Antibody substitutions against a helix-turn-helix regulator

The target is a helix-turn-helix transcriptional regulator from Sphingomonadaceae: MAGRARQLIARNVRALREARRMTQEDLAGEAEVDRSYISEIENAHFSVSADLVEKLADVFGVEIYEMFHPDTAENAKHASLG

The starting antibody Fv, with heavy (HC) and light (LC) chains each numbered sequentially: VH: QVQLQESGPGLVKPSETLSLTCTVSGGSMKFGLFRWGWIRQPPGKGLEWIGSINYLGNANYNPSLKSRVTISVDTSKNQFSLKMNSMTAADTAVYYCAREVHLRLYGGGPRTILVVQYWGQGTLVTVSS VL: QSALTQPPSVSGAPGQRVAISCTGSSANIGAGQDVHWYQQLPRTAPKLLIYGNDQRVSGVPDRFSGSQSGTSASLVITGLQPEDEADYFCQSLDSSGTVIVFGTGTKVTVL

All structures and binding outcomes described here are computed predictions, not measurements.

What happens when HC G32I puts a branched side chain into CDR-H1?

Prediction: The substitution is expected to help. Isoleucine keeps the backbone hydrogen bond that glycine makes to target E66 and also rests against target V62, E63 and E66. Covering this surface probably outweighs a lost contact between LC L48 and target L81. The candidate becomes the parent sequence, the best so far and the basis for comparison.

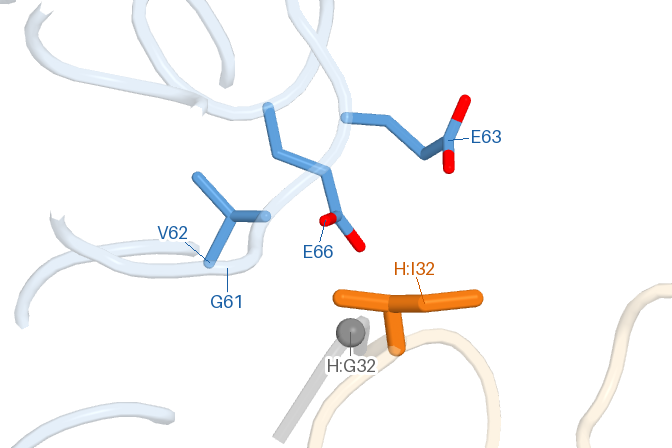
HC G32I beside target G61, V62, E63 and E66, with the old side chain gray, the new one orange and target residues blue. Throughout, dashed lines are the polar contacts of just the one model drawn; the text counts only contacts that most of the models share.

How does HC K30R + HC L33G, both in CDR-H1, affect binding?

Prediction: The pair is predicted to impair binding and is dropped. In the parent sequence, HC K30 only grazes target E66 and N75, while HC L33 lies against target V62. The candidate cannot be placed reliably on the target. Arginine preserves the charge, so losing leucine's nonpolar contact is the likelier cause, though neither substitution is tested alone.

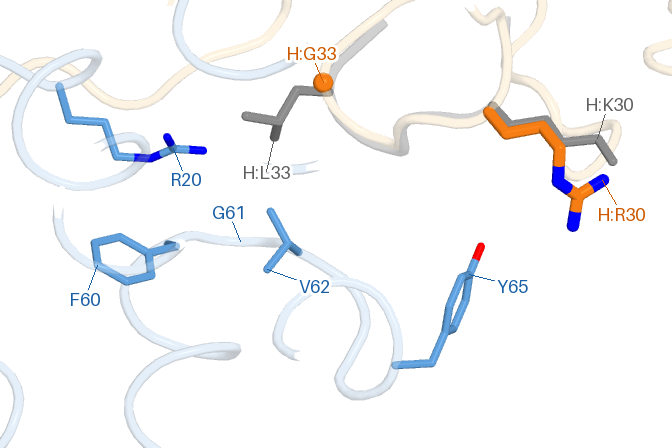
HC L33G + HC K30R with target R20, F60, G61, V62 and Y65.

What about HC K30T, which removes a charge from that loop?

Prediction: No appreciable change is expected, and lysine stays. Threonine skims target E66 and N75 just as lysine does, suggesting that this position contributes little. An added contact between HC F34 and target H78 brings no evident benefit.

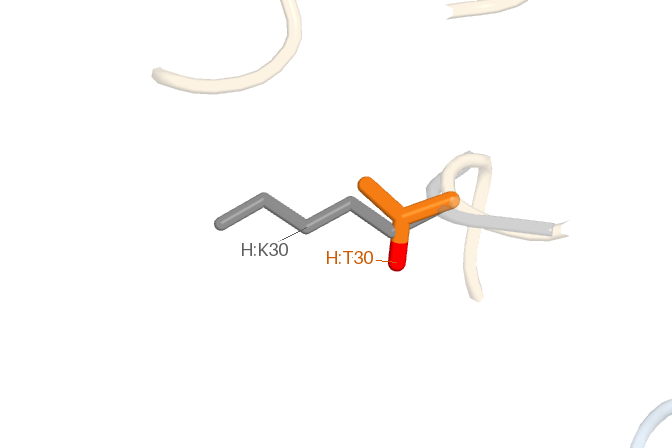
HC K30T, with no target residue near enough to be drawn.

How does HC S28N + HC L33G fare in CDR-H1?

Prediction: This candidate is expected to be a weaker binder and is set aside. HC S28 has only a glancing contact with target N75, and the new binding arrangement is uncertain. Both candidates containing HC L33G lose ground, which implicates the glycine: it removes the side chain that meets target V62 and may loosen the loop.

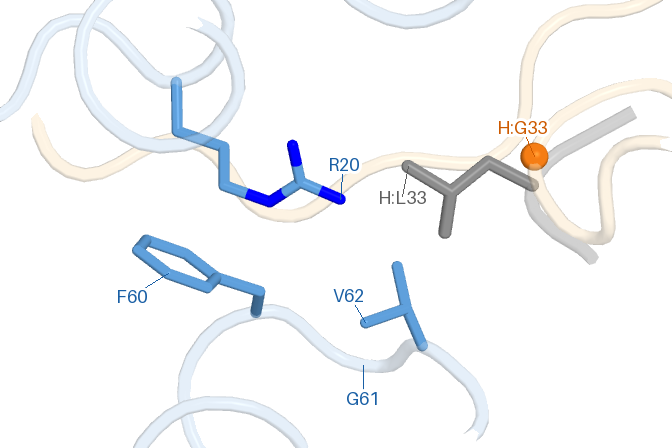
HC L33G with target R20, F60, G61 and V62.

What follows from larger nonpolar side chains in CDR-H3, with HC V101I + HC L105F?

Prediction: Binding is predicted to improve, and both enter the parent sequence. Isoleucine retains valine's contact with target A79 and reaches target L81. Phenylalanine lies against target R20 and R21, where leucine has no lasting contact, and aromatic rings often pair well with arginine. Elsewhere, HC F34 gains target H78 and HC Y106 gains target R20, while HC L103 loses target L81. This comparison cannot divide the credit.

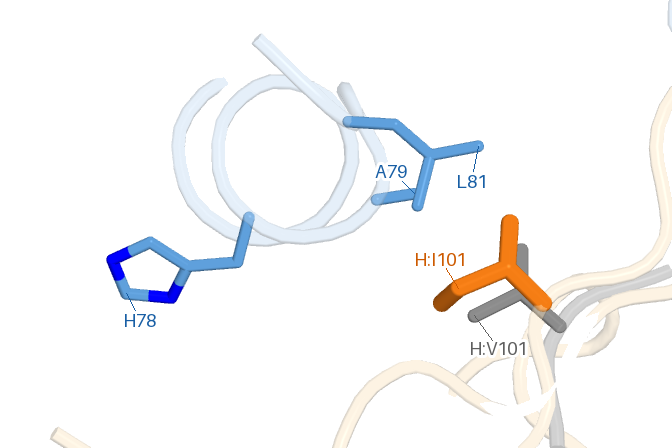
HC V101I with target H78, A79 and L81.

What does HC I113P do in CDR-H3?

Prediction: It is expected to hurt, so isoleucine stays. Proline gives up only a faint contact with target L81, but its constrained backbone may reshape the loop. Consistent with that, HC R104 comes close to the similarly charged target R20, HC Y106 stops packing against that arginine, and HC F34 loses target H78.

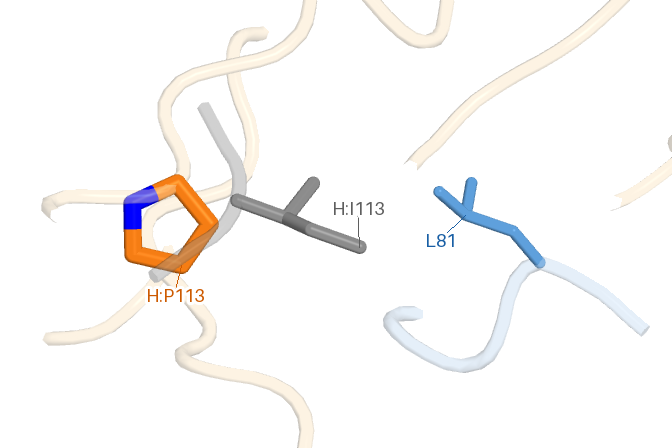
HC I113P with target L81.

How does HC L103P + LC Y51Q, spanning CDR-H3 and the light framework, compare?

Prediction: A much weaker binder is expected, and neither is kept. In the parent sequence, HC L103 brushes target A19, R20 and A79, while LC Y51 covers target L81 and hydrogen bonds to target R21 and the target G82 backbone. The candidate has no dependable bound structure. Losing the versatile tyrosine, distorting the loop with proline, or both could be responsible.

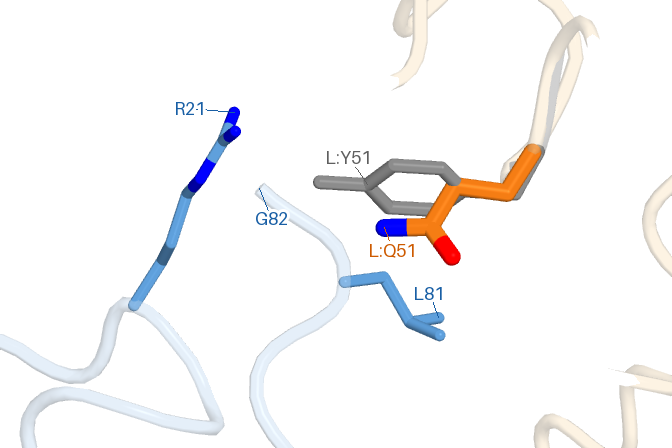
LC Y51Q, overlaid on the parent sequence's pose, with target R21, L81 and G82.

What if CDR-H1 takes two acidic residues, HC F31E + HC L33D?

Prediction: The pair is predicted to impair binding severely and is discarded. HC F31 ordinarily nestles among target L16, E66, N75 and A76, with HC L33 against target V62. The new contacts are uncertain, but carboxylates are costly to bury and could be repelled by target E66.

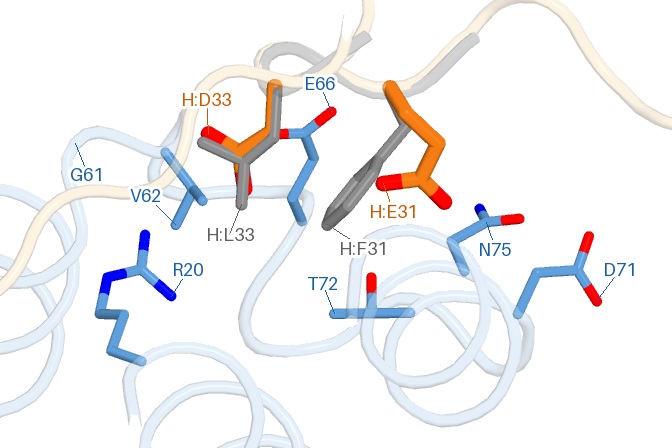
HC F31E + HC L33D, overlaid on the parent sequence's pose, with target residues including R20, V62, E66 and N75.

What happens when HC F105L restores the original leucine in CDR-H3?

Prediction: The reversal is expected to hurt, and phenylalanine remains. The ring's packing against target R20 and R21 shrinks to a light touch on R20. HC Y106 also loses its packing there, although HC F31 gains target V62. This single substitution supports a contribution from the ring itself, probably through its broader surface.

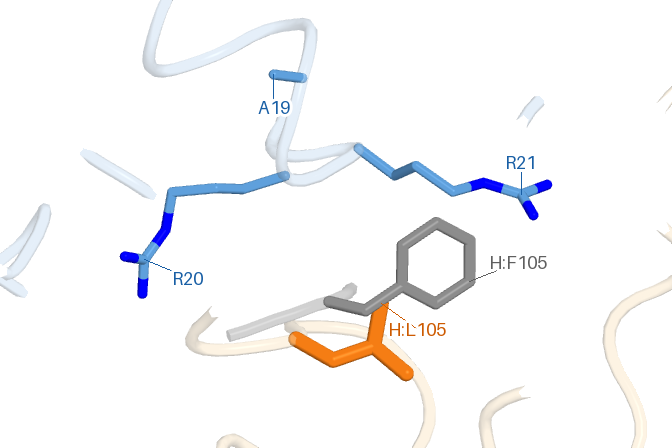
HC F105L with target A19, R20 and R21.

What is the effect of HC Y106R + LC V57P, in CDR-H3 and CDR-L2?

Prediction: Binding is expected to stay about level, so the parent sequence stands. Tyrosine packs against target R20, M22 and D26 and hydrogen bonds to target E30 and the R20 backbone, whereas arginine merely skirts target E30 and D58. LC proline grazes target G82 as well as the L81 that valine brushes. HC F31 loses target L16, and HC F105 loses target R21. The contacts do not explain why these losses are tolerated.

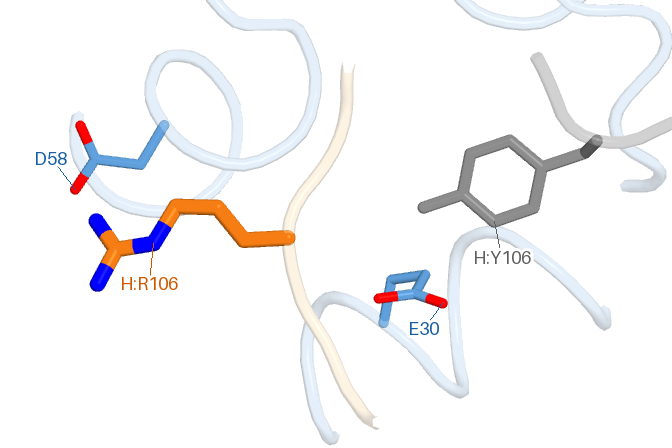
HC Y106R with target E30 and D58, the earlier binder overlaid on the new pose.

How does HC F31N, a neutral polar replacement in CDR-H1, fare?

Prediction: It is expected to hurt greatly and is not kept. The ring that spans target L16, E66, N75 and A76 is gone, and no trustworthy arrangement emerges. Since asparagine adds no charge, the result suggests that this position needs nonpolar bulk.

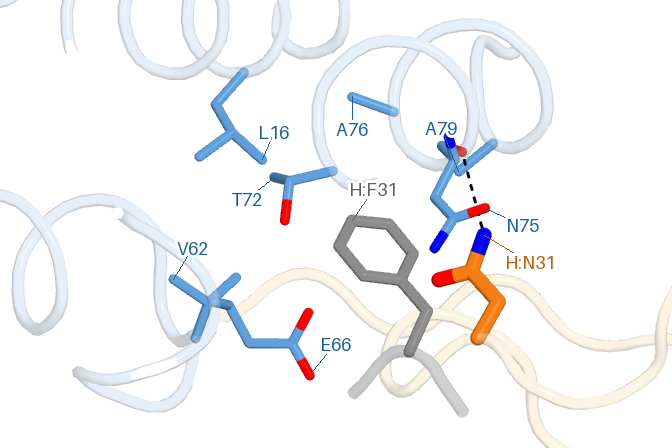
HC F31N with target residues including L16, V62, E66, N75 and A76.

What comes of HC I32R + HC F34Q in the same loop?

Prediction: This candidate is expected to be a far weaker binder and is dropped. In the parent sequence, HC I32 meets target V62 and E66, and HC F34 meets target N75, H78 and A79. The replacements cannot be positioned with confidence. Lost nonpolar packing is a plausible cause, but either substitution could dominate.

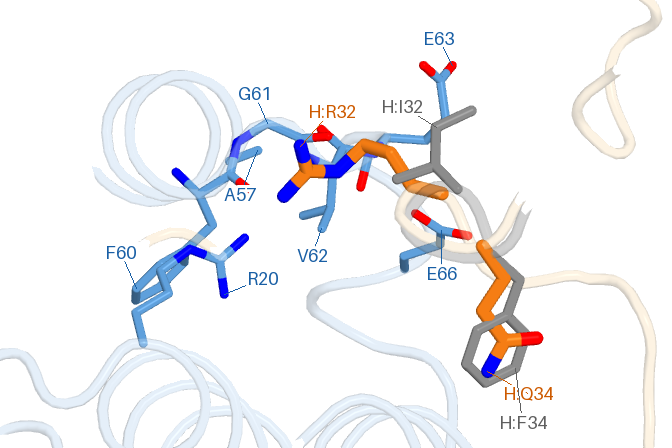
HC I32R + HC F34Q, overlaid on the parent sequence's pose, with target residues including R20, V62, E63 and E66.

What do prolines in CDR-H3 and CDR-L2, HC R104P + LC V57P, do together?

Prediction: They are predicted to improve binding, and both are carried forward. HC R104 hardly reaches target R20, whereas the proline's backbone hydrogen bonds to it. HC F105 moves from target R20 and R21 to target E30 and V59, and HC Y106 gains target R21 while losing its backbone bond to target R20. LC P57 again just skims target L81 and G82. Removing a positive charge near target R20 and reshaping CDR-H3 may explain the gain, though HC R104P is never tested alone.

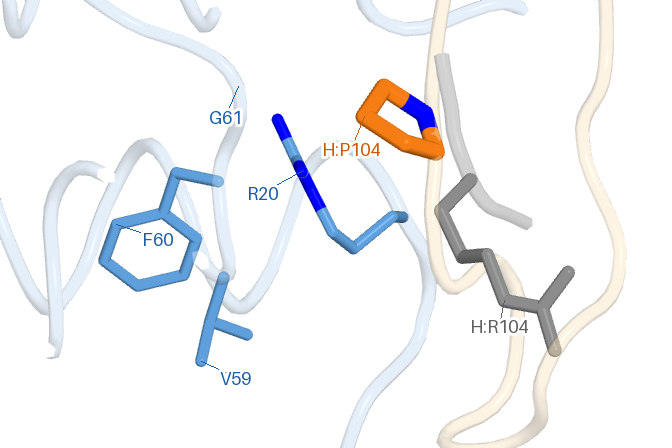
HC R104P with target R20, V59, F60 and G61.

How does HC N60Y + HC I101V + HC P110R, the first in CDR-H2 and the others in CDR-H3, compare?

Prediction: A stronger binder is expected, and it becomes the parent sequence. Neither residue at HC position 60 steadily engages the target. Valine keeps target A79 but gives up target L81. Arginine forms a salt bridge with target E30, where proline has no lasting contact. Meanwhile, HC Q117 gains packing against target L81 and HC F34 loses target N75. The salt bridge is an appealing explanation, but its effect is not isolated.

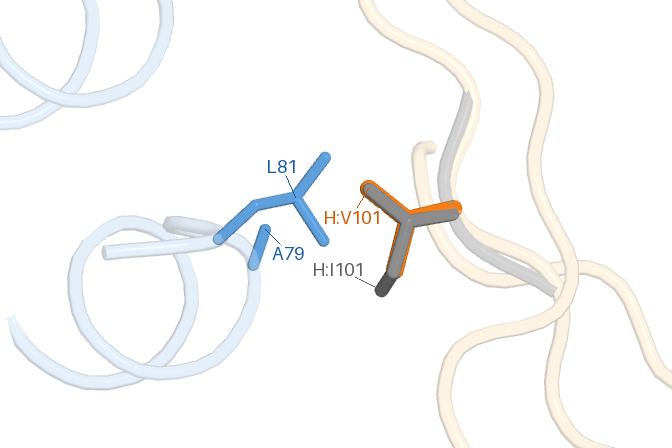
HC I101V with target A79 and L81.

What results from HC Y55F + LC R56L, in CDR-H2 and CDR-L2?

Prediction: Binding is predicted to be essentially unchanged, and neither is adopted. Without the hydroxyl, HC position 55 trades hydrogen bonds to target Y65 and E66 for faint contact. LC position 56 grazes target G82 either way. Those bonds may offer little advantage over bonds to water, unless the two substitutions offset each other.

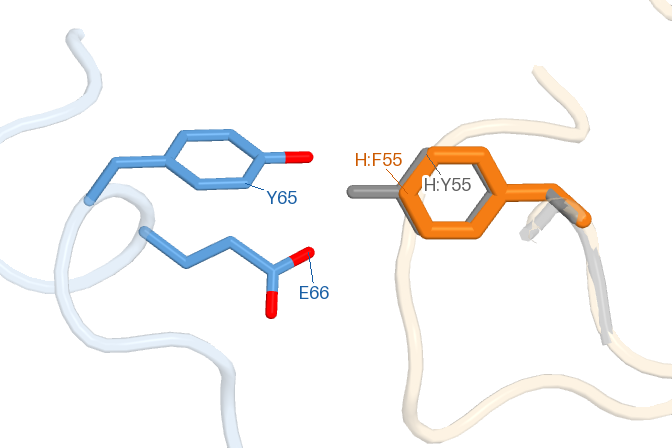
HC Y55F with target Y65 and E66.

The best design overall carries HC G32I + HC N60Y + HC R104P + HC L105F + HC P110R + LC V57P and is predicted to bind far better than the starting antibody, with a confidently modelled interface: VH: QVQLQESGPGLVKPSETLSLTCTVSGGSMKFILFRWGWIRQPPGKGLEWIGSINYLGNAYYNPSLKSRVTISVDTSKNQFSLKMNSMTAADTAVYYCAREVHLPFYGGGRRTILVVQYWGQGTLVTVSS VL: QSALTQPPSVSGAPGQRVAISCTGSSANIGAGQDVHWYQQLPRTAPKLLIYGNDQRPSGVPDRFSGSQSGTSASLVITGLQPEDEADYFCQSLDSSGTVIVFGTGTKVTVL

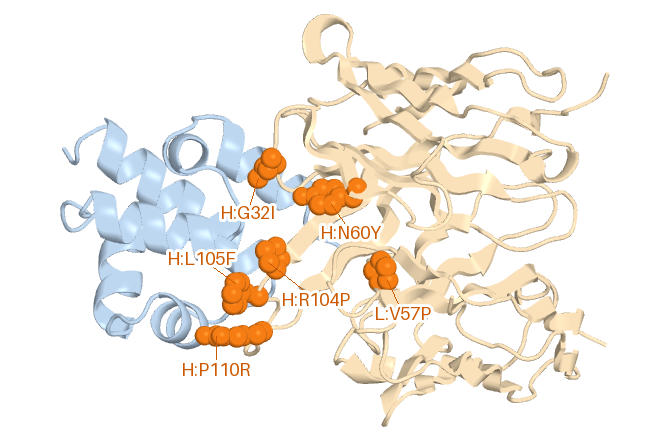
The final complex, with the target pale blue, the binder pale orange and side chains that differ from the start as orange spheres.

The predictions favor a nonpolar CDR-H1: a large ring at HC 31 against target N75 and A76, isoleucine at HC 32 and leucine at HC 33 over target V62, and phenylalanine at HC 34 against target H78 and A79. Single substitutions support the first two. In CDR-H3, they favor an aromatic residue at HC 105 and, on evidence from combined substitutions, proline at HC 104 beside target R20 and arginine at HC 110 opposite target E30. HC V115, HC Q117 and LC Y51 cover target L81, with that tyrosine also hydrogen bonding to target R21.

HC positions 30, 55 and 106 appear to tolerate the replacements tried. The predictions disfavor trading the nonpolar CDR-H1 side chains for glycine, polar or charged residues, placing proline at HC 113, and combining proline at HC 103 with the loss of LC Y51.